Antibody Fv design against a bacterial gamma-glutamylcyclotransferase

An arginine just past a short loop marks this site on a bacterial gamma-glutamylcyclotransferase: both chains of the starting Fv touch it. All structures and effects on binding described here are computed rather than measured, and may be mistaken.

Target: MKHPKVWTFFYGSYINLNVLHQVDLVPEHYEVARLNGFDIQIRPLANLVRSDQHCVYGIVATATHDELKRLYAHAEHVLGGVYLPEAVLTVTPDRAIRPALCYISPSMNTKPAANDYIDRIVGPARKFGFPTWYIDRLERFRP

Starting Fv: VH: EVQLVQSGPELKKPGASVKVSCKASGYTFTDYTMNWVRQAPGQGLEWMGWIDADTGEPTYADDFKGRFVFSLDTSVSTAYLQISSLKAEDTAVYYCERLGHSSNWGQGTLVTVSS VL: DIQVTQSPSSLSASVGDRVTITCITSTDIGRSLNWYQQKPGKVPKLLISGGNKLQPGVPSRFSGSGSGTDFTLTISSLQPEDVATYYCLQLGLEGSTFGQGTKVEIK

Backbone model:
Amino acid sequence: MKHPKVWTFFYGSYINLNVLHQVDLVPEHYEVARLNGFDIQIRPLANLVRSDQHCVYGIVATATHDELKRLYAHAEHVLGGVYLPEAVLTVTPDRAIRPALCYISPSMNTKPAANDYIDRIVGPARKFGFPTWYIDRLERFRP
Amino acid sequence: EVQLVQSGPELKKPGASVKVSCKASGYTFTDYTMNWVRQAPGQGLEWMGWIDADTGEPTYADDFKGRFVFSLDTSVSTAYLQISSLKAEDTAVYYCERLGHSSNWGQGTLVTVSS
Amino acid sequence: DIQVTQSPSSLSASVGDRVTITCITSTDIGRSLNWYQQKPGKVPKLLISGGNKLQPGVPSRFSGSGSGTDFTLTISSLQPEDVATYYCLQLGLEGSTFGQGTKVEIK
Repeated sequence: MKHPKVWTFFYGSYINLNVLHQVDLVPEHYEVARLNGFDIQIRPLANLVRSDQHCVYGIVATATHDELKRLYAHAEHVLGGVYLPEAVLTVTPDRAIRPALCYISPSMNTKPAANDYIDRIVGPARKFGFPTWYIDRLERFRP
Repeated sequence: EVQLVQSGPELKKPGASVKVSCKASGYTFTDYTMNWVRQAPGQGLEWMGWIDADTGEPTYADDFKGRFVFSLDTSVSTAYLQISSLKAEDTAVYYCERLGHSSNWGQGTLVTVSS
Repeated sequence: DIQVTQSPSSLSASVGDRVTITCITSTDIGRSLNWYQQKPGKVPKLLISGGNKLQPGVPSRFSGSGSGTDFTLTISSLQPEDVATYYCLQLGLEGSTFGQGTKVEIK
């Protein structure tokens, strides 16, 4: 029996579909998306803060609650980041609003990101055709 | 029933301006983006850009930055395309399209630019 | 701007033939691609949204497939009323791009 799937907005290293496949998360559907009213921070891991003046690019993909639980438990134990789901409204290429879960860390000790971690975000961002100005913003988080 | 009704054909001289209207009905106007599409005689479809009906923010394709201006009057659920400094190569049919889960097109407005 | 390459530019086929039209995009767009039909003298009509979602009232002989960068429109058995020009439209967050079009004729 299939478990229910939800739309989830990924904005960090999980925008890489190959990384999702490695944890046995194979989205039935995915597309690029933009999240307005948030700004990306990568210190040391990708996270979001509310900001009326910014937006975040990522992908929305379908996942079961079990898949998401595994993915973010791994982030907690291996990367040291605690991420909790919030409901957000994303904009999809057909200009529709797509409600999604978005995992955001309520607190994170600020320190520089690793260069290879930034590479793991920038590479897929280029593959998905995110705007050059946004990729330049991601690059500014390099130590 | 969604309808997009465009203004009638225009015959203009080079250097003049034209304003094409697209009146929407049958849906909540501010919930959707309005697209503008050009088709020169015998040619394919060209996406010109869109305007966000909620915010009034336009986005233009590279080839349409400059003389082409999108605008709205939300009080009458109408989108406008204005073309200034008309050139002969602006001769085309101009369509408005509301795109979402479905697609609705205006009937097209022929603009002819001829000396 | 995202580039879209549509092929062929034209084709001629017999009634009953299987027809395929291809669009290739420069970036991975998931399934954010629409297919339109424009019959001579008419306004365009959406056939397929989201890569493979057949619009209401469109005959089941039309289908769309593909995701990522490679997309195909298939007409399983060409009919006389399918004489038209077909366009793909790549949907993007910062704008959209039509393919060049494919004119389909009956032999």

Binder residues carry H: or L: for the heavy or light chain and are numbered sequentially along each; target residues have no prefix. The arginine, R95, lies against H:T33 and H:W50. CDR-L3 covers the neighbouring strands, while CDR-L1 reaches Y30 and the helix end at K127 and F128. Each variant is compared with its parent, the best design so far.

1. L:R31->K with L:S32->H, both in CDR-L1, is predicted to be damaging. In the parent, L:R31 hydrogen-bonds to H29, and L:S32 hydrogen-bonds to E31 while resting against P93. The variant cannot be placed on the target with confidence. Histidine may be too large for the serine's space, but the two effects cannot be separated.

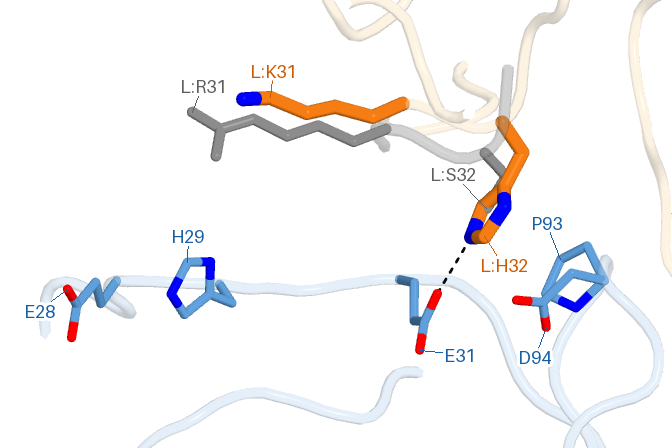
L:R31->K and L:S32->H near H29, E31 and P93, with old side chains in gray, new ones in orange and target residues in blue. Throughout, dashed lines are the polar contacts of just the one model drawn; the description keeps to bonds found in a majority of the models.

2. L:T27->N in CDR-L1 is expected to enhance affinity. Threonine only lies against G129; asparagine keeps that contact and adds a hydrogen bond to the backbone of R126. Its amide reaches farther than a threonine hydroxyl, which probably suits the exposed backbone at a helix end. This variant becomes the parent.

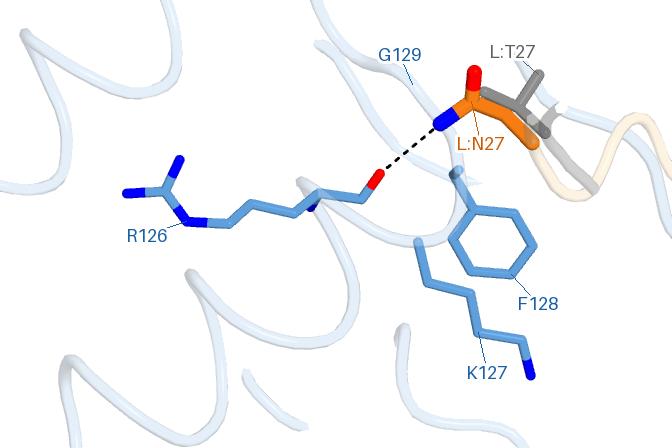
L:T27->N beside R126, K127, F128 and G129.

3. H:G100->L in CDR-H3 is predicted to be neutral. Glycine makes no lasting contact, whereas leucine meets A96, but H:T33 loses touch with R95. The gain and loss may cancel, and the parent stays.

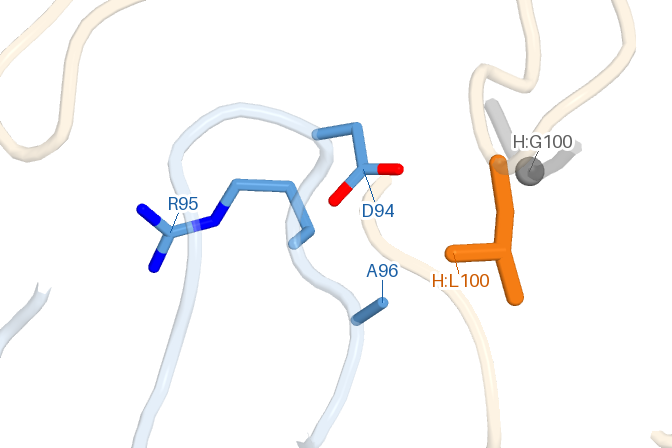
H:G100->L beside D94, R95 and A96.

4. With L:R31->G, the modelled interface improves. The arginine's hydrogen bond to H29 gives way to a backbone-to-backbone hydrogen bond with Y30. Removing the side chain plausibly lets CDR-L1 settle against the target strand. The mutation is carried forward.

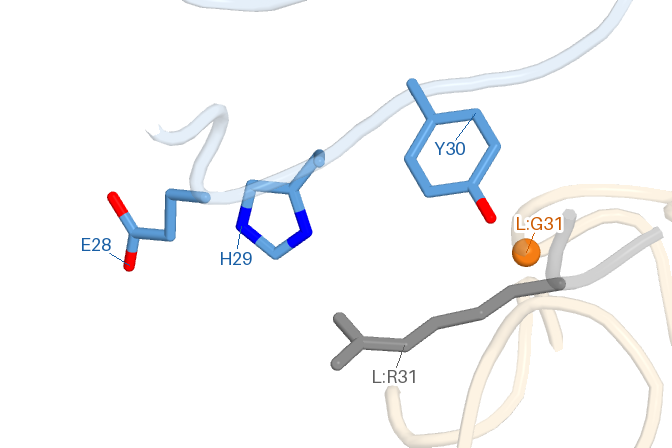
L:R31->G beside E28, H29 and Y30.

5. L:D28->T is predicted to be strongly deleterious. Threonine still touches Y30, K127 and F128 and keeps the backbone hydrogen bond with K127, but loses the aspartate's hydrogen bond to Y30 and its salt bridge with K127. L:L91 gains contact with D94, evidently too little to compensate. The position appears to need the carboxylate's polar interactions as well as a fit in shape.

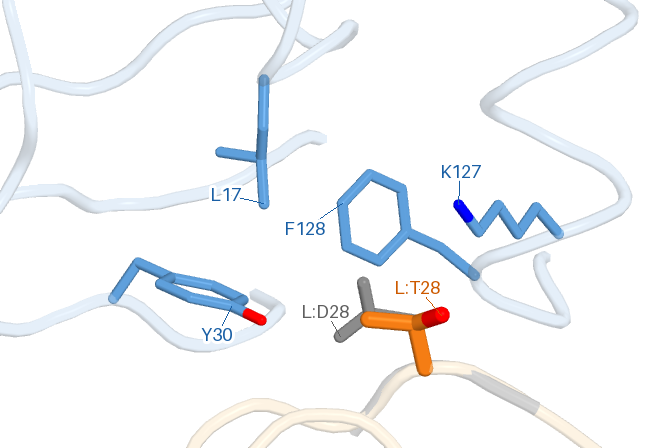
L:D28->T among L17, Y30, K127 and F128.

6. L:G30->V in CDR-L1 is expected to reduce affinity. Glycine only grazes Y30 and E31. With valine the Fv adopts a different pose, in which this residue lies against R70. There may be little room for a side chain in the original arrangement.

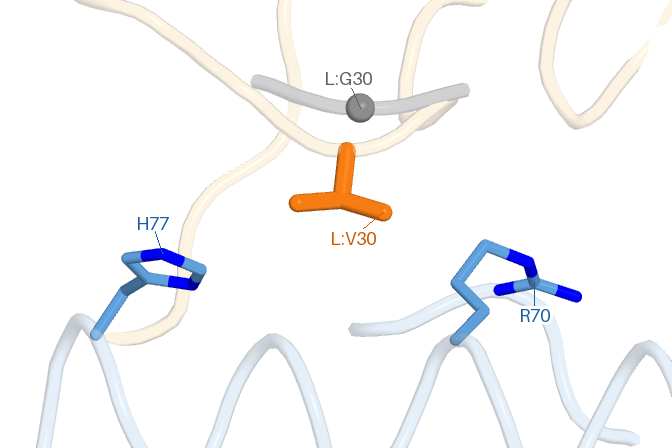
L:G30->V near R70 and H77, with the parent superposed on the new pose.

7. L:G30->S is predicted to be tolerated, with no clear gain. The pose changes here too, with serine touching R70 and hydrogen-bonding to it through the binder's backbone. That bond may explain why serine fares better than valine, although both leave the original pose. Glycine is retained.

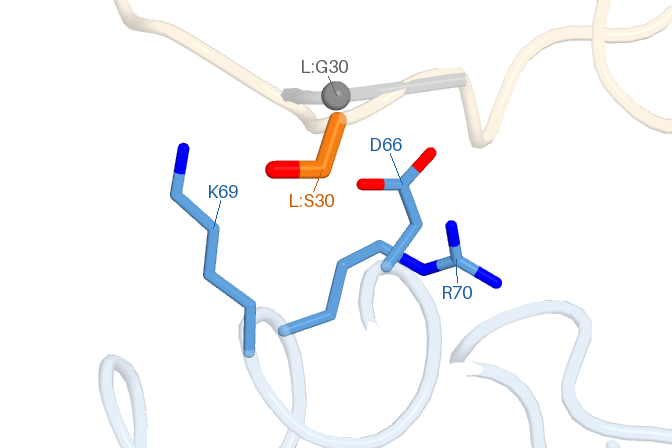
L:G30->S near D66, K69 and R70, with the parent superposed on the new pose.

8. The modelled interface deteriorates with L:L93->F in CDR-L3. Leucine nestles among V32, A33, R34, Y57, T92 and P93, and its backbone hydrogen-bonds to R95. Phenylalanine keeps the packing and also reaches V91, but that hydrogen bond disappears. So do the contact of H:T33 with R95, the bond from L:N27 to R126 and the salt bridge of L:E94 with R34. The ring probably overfills the pocket and displaces its neighbours.

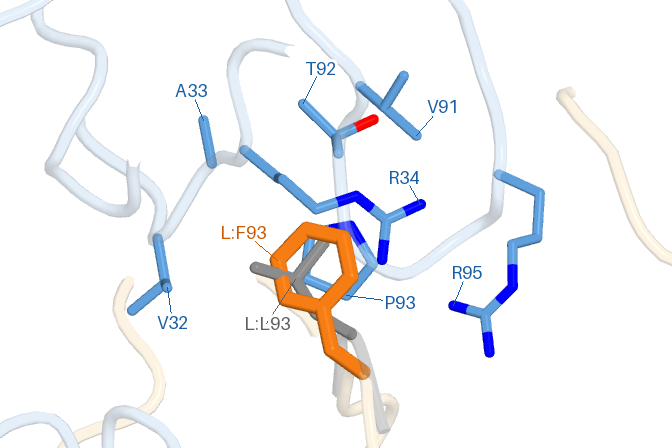
L:L93->F among V32, A33, R34, V91, T92, P93 and R95.

9. L:D28->W together with L:G31->V is predicted to be very harmful. No reliable pose emerges, so the new contacts are unknown. Tryptophan removes the carboxylate that engages Y30 and K127, and valine adds bulk where the backbone pairs with Y30. Either could be responsible.

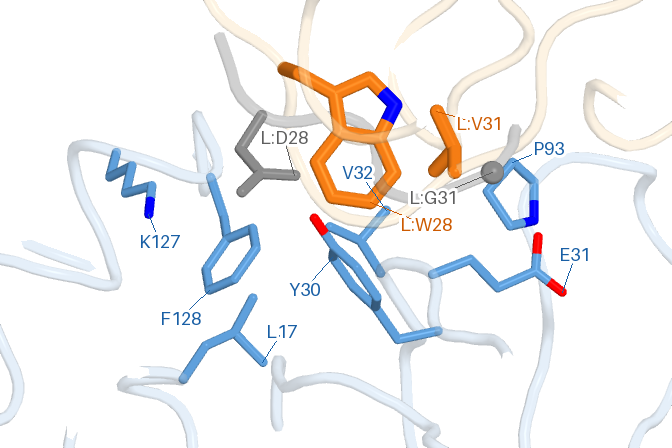
L:D28->W and L:G31->V near Y30, E31, K127 and F128, with the variant superposed on the parent's pose.

10. The reversion L:N27->T is predicted to be deleterious. In this parent, asparagine hydrogen-bonds to the backbone of both R126 and K127 and touches G129. Threonine holds no stable contact, the pose shifts, and H:T33 comes away from R95. This agrees with variant 2 and suggests that the amide helps to secure this edge of the interface.

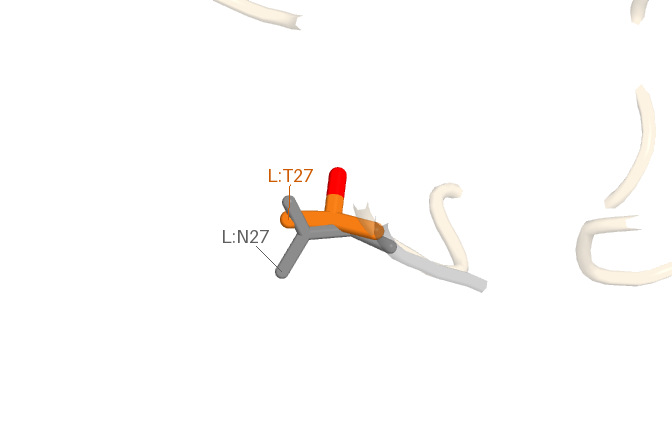
L:N27->T with the parent superposed on the new pose, and no target residue near enough to draw.

11. Combining L:S32->G with L:L91->W in CDR-L3 is expected to reduce affinity sharply. Both original residues lie against P93, and the serine also hydrogen-bonds to E31. The variant has no dependable placement on the target. Loss of the hydroxyl, crowding by the indole, or both may be the cause.

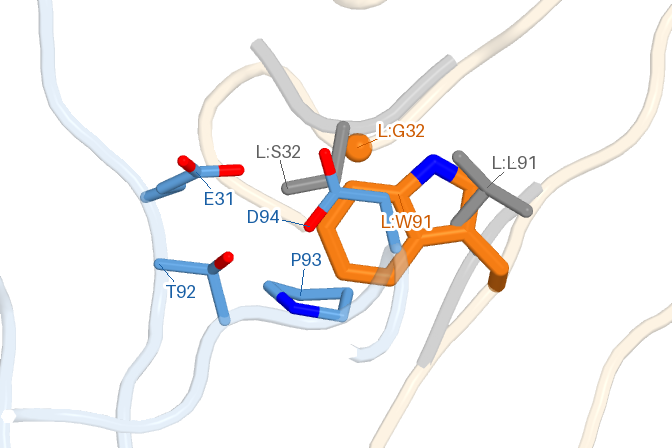
L:S32->G and L:L91->W near E31, T92, P93 and D94, with the variant superposed on the parent's pose.

12. L:E94->V in CDR-L3 is predicted to be severely damaging. Glutamate forms a salt bridge with R34, hydrogen-bonds to Y57 and touches P131. A short nonpolar side chain can supply neither polar interaction, which probably explains why this single mutation leaves the pose unresolved.

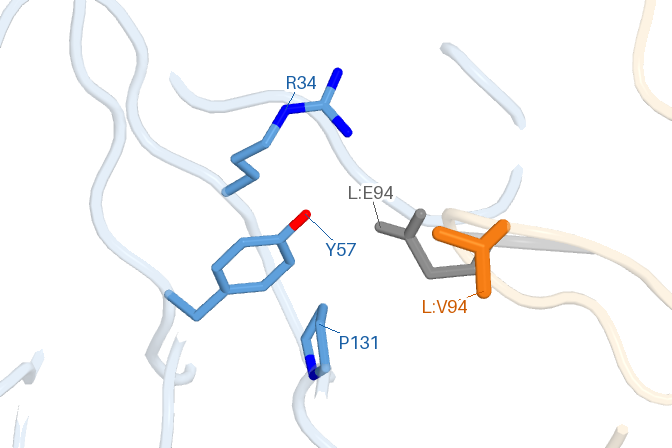
L:E94->V beside R34, Y57 and P131.

13. H:L99->Y in CDR-H3 is predicted to be harmful. Leucine and tyrosine both rest against D94, and the larger residue adds no hydrogen bond. Elsewhere, L:L93 gains contact with V91. These contacts do not explain the decline.

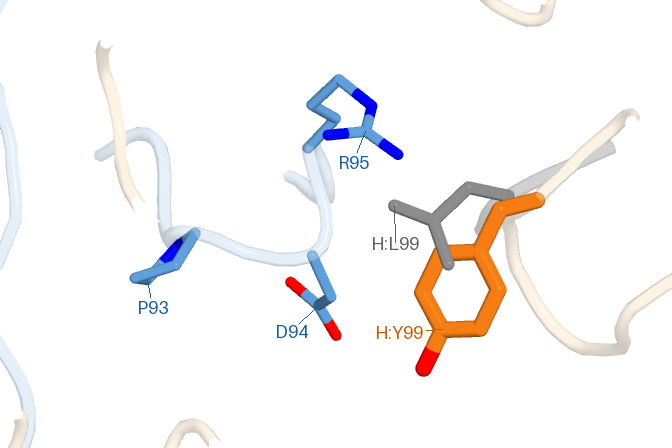
H:L99->Y beside P93, D94 and R95.

14. When L:N27->T is paired with L:K53->R in CDR-L2, the modelled interface deteriorates greatly. Threonine touches G129 but lacks the hydrogen bonds to the R126 and K127 backbone. Neither lysine nor arginine at L:53 engages the target consistently. The reversion alone is already unfavourable in variant 10, but the contacts leave the larger drop unexplained.

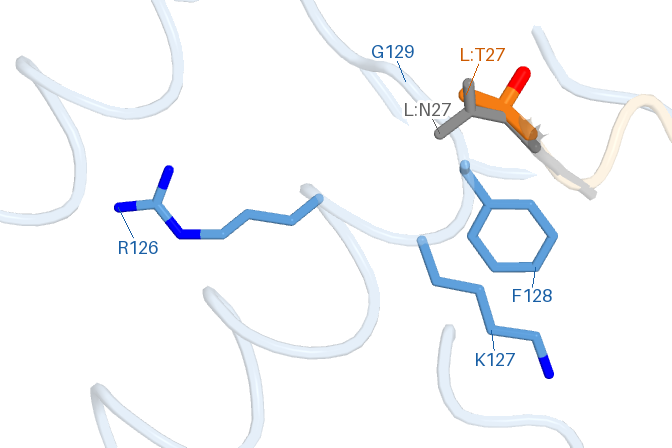
L:N27->T beside R126, K127, F128 and G129.

15. H:D52->E in CDR-H2 with H:G100->L is predicted to be advantageous. Aspartate has no persistent contact, while glutamate, one methylene longer, forms a salt bridge with R95. Leucine lies against A96, where glycine only brushes D94. L:D28 loses its salt bridge with K127. Since the leucine alone is neutral on an earlier parent, the bridge to R95 is a plausible source of the gain, but the glutamate is not tested alone. Both mutations pass into the new parent.

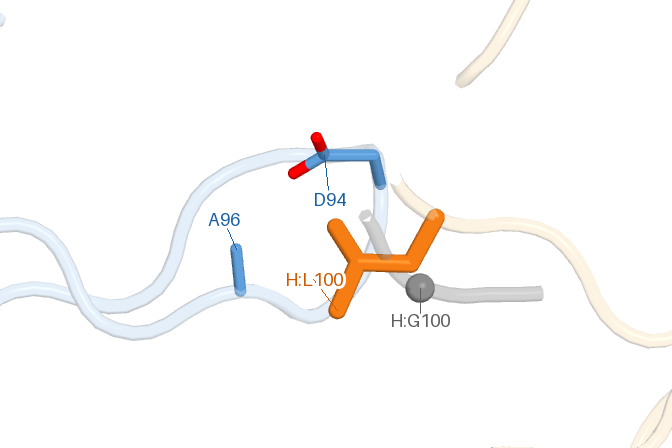
H:G100->L beside D94 and A96.

16. L:L91->P is expected to reduce affinity substantially. Proline still touches P93, as leucine does, and L:L93 gains contact with V91, so the contacts give no clear reason. Proline restricts the backbone and removes an amide hydrogen, which may strain CDR-L3.

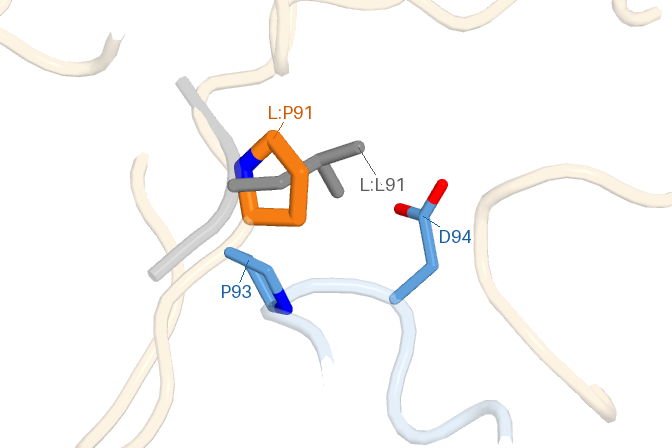
L:L91->P beside P93 and D94.

17. H:E52->Y is predicted to be damaging. Tyrosine hydrogen-bonds to R95 in place of the glutamate's salt bridge. Together with the aspartate's lack of contact, this suggests that the position needs both negative charge and reach. Glutamate stays.

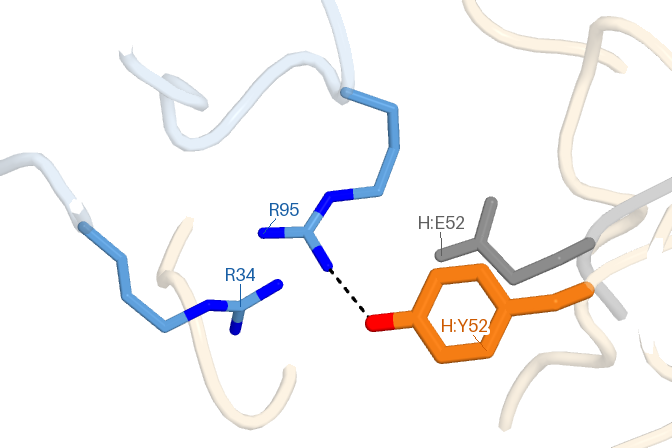
H:E52->Y near R34 and R95.

The best design is variant 15, which carries L:T27->N, L:R31->G, H:D52->E and H:G100->L. Its interface is modelled with confidence and is predicted to be far better than that of the starting Fv.

Final Fv: VH: EVQLVQSGPELKKPGASVKVSCKASGYTFTDYTMNWVRQAPGQGLEWMGWIEADTGEPTYADDFKGRFVFSLDTSVSTAYLQISSLKAEDTAVYYCERLLHSSNWGQGTLVTVSS VL: DIQVTQSPSSLSASVGDRVTITCITSNDIGGSLNWYQQKPGKVPKLLISGGNKLQPGVPSRFSGSGSGTDFTLTISSLQPEDVATYYCLQLGLEGSTFGQGTKVEIK

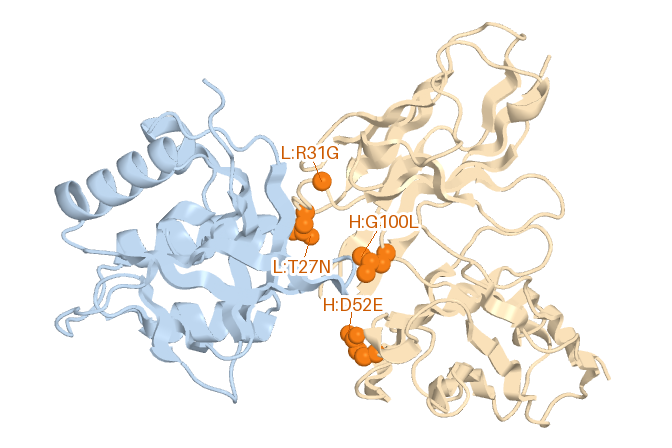
The final complex, with the target in pale blue, the binder in pale orange and side chains that differ from the start as orange spheres.

The predictions favour acidic side chains at the polar anchors of this site: glutamate at L:94 for R34 and Y57, aspartate at L:28 for Y30 beside K127, and glutamate at H:52 for R95, which also lies against H:T33 and H:W50. Between them, leucine at L:93 suits the pocket around V32, A33 and Y57, and leucine at L:91 covers P93. Leucine at H:100 reaches A96 but shows no predicted benefit alone.

Along CDR-L1, they favour asparagine at L:27 for the backbone at the helix end, and glycine at L:31 for close pairing with Y30. Glycine at L:30 preserves the pose, while serine there is tolerated in a different one. L:S32 bonds to E31, though it is never varied alone. The changes to avoid, on these predictions, are uncharged replacements for the acidic anchors, aromatic rings at L:93 or H:99, valine at L:30 and proline at L:91.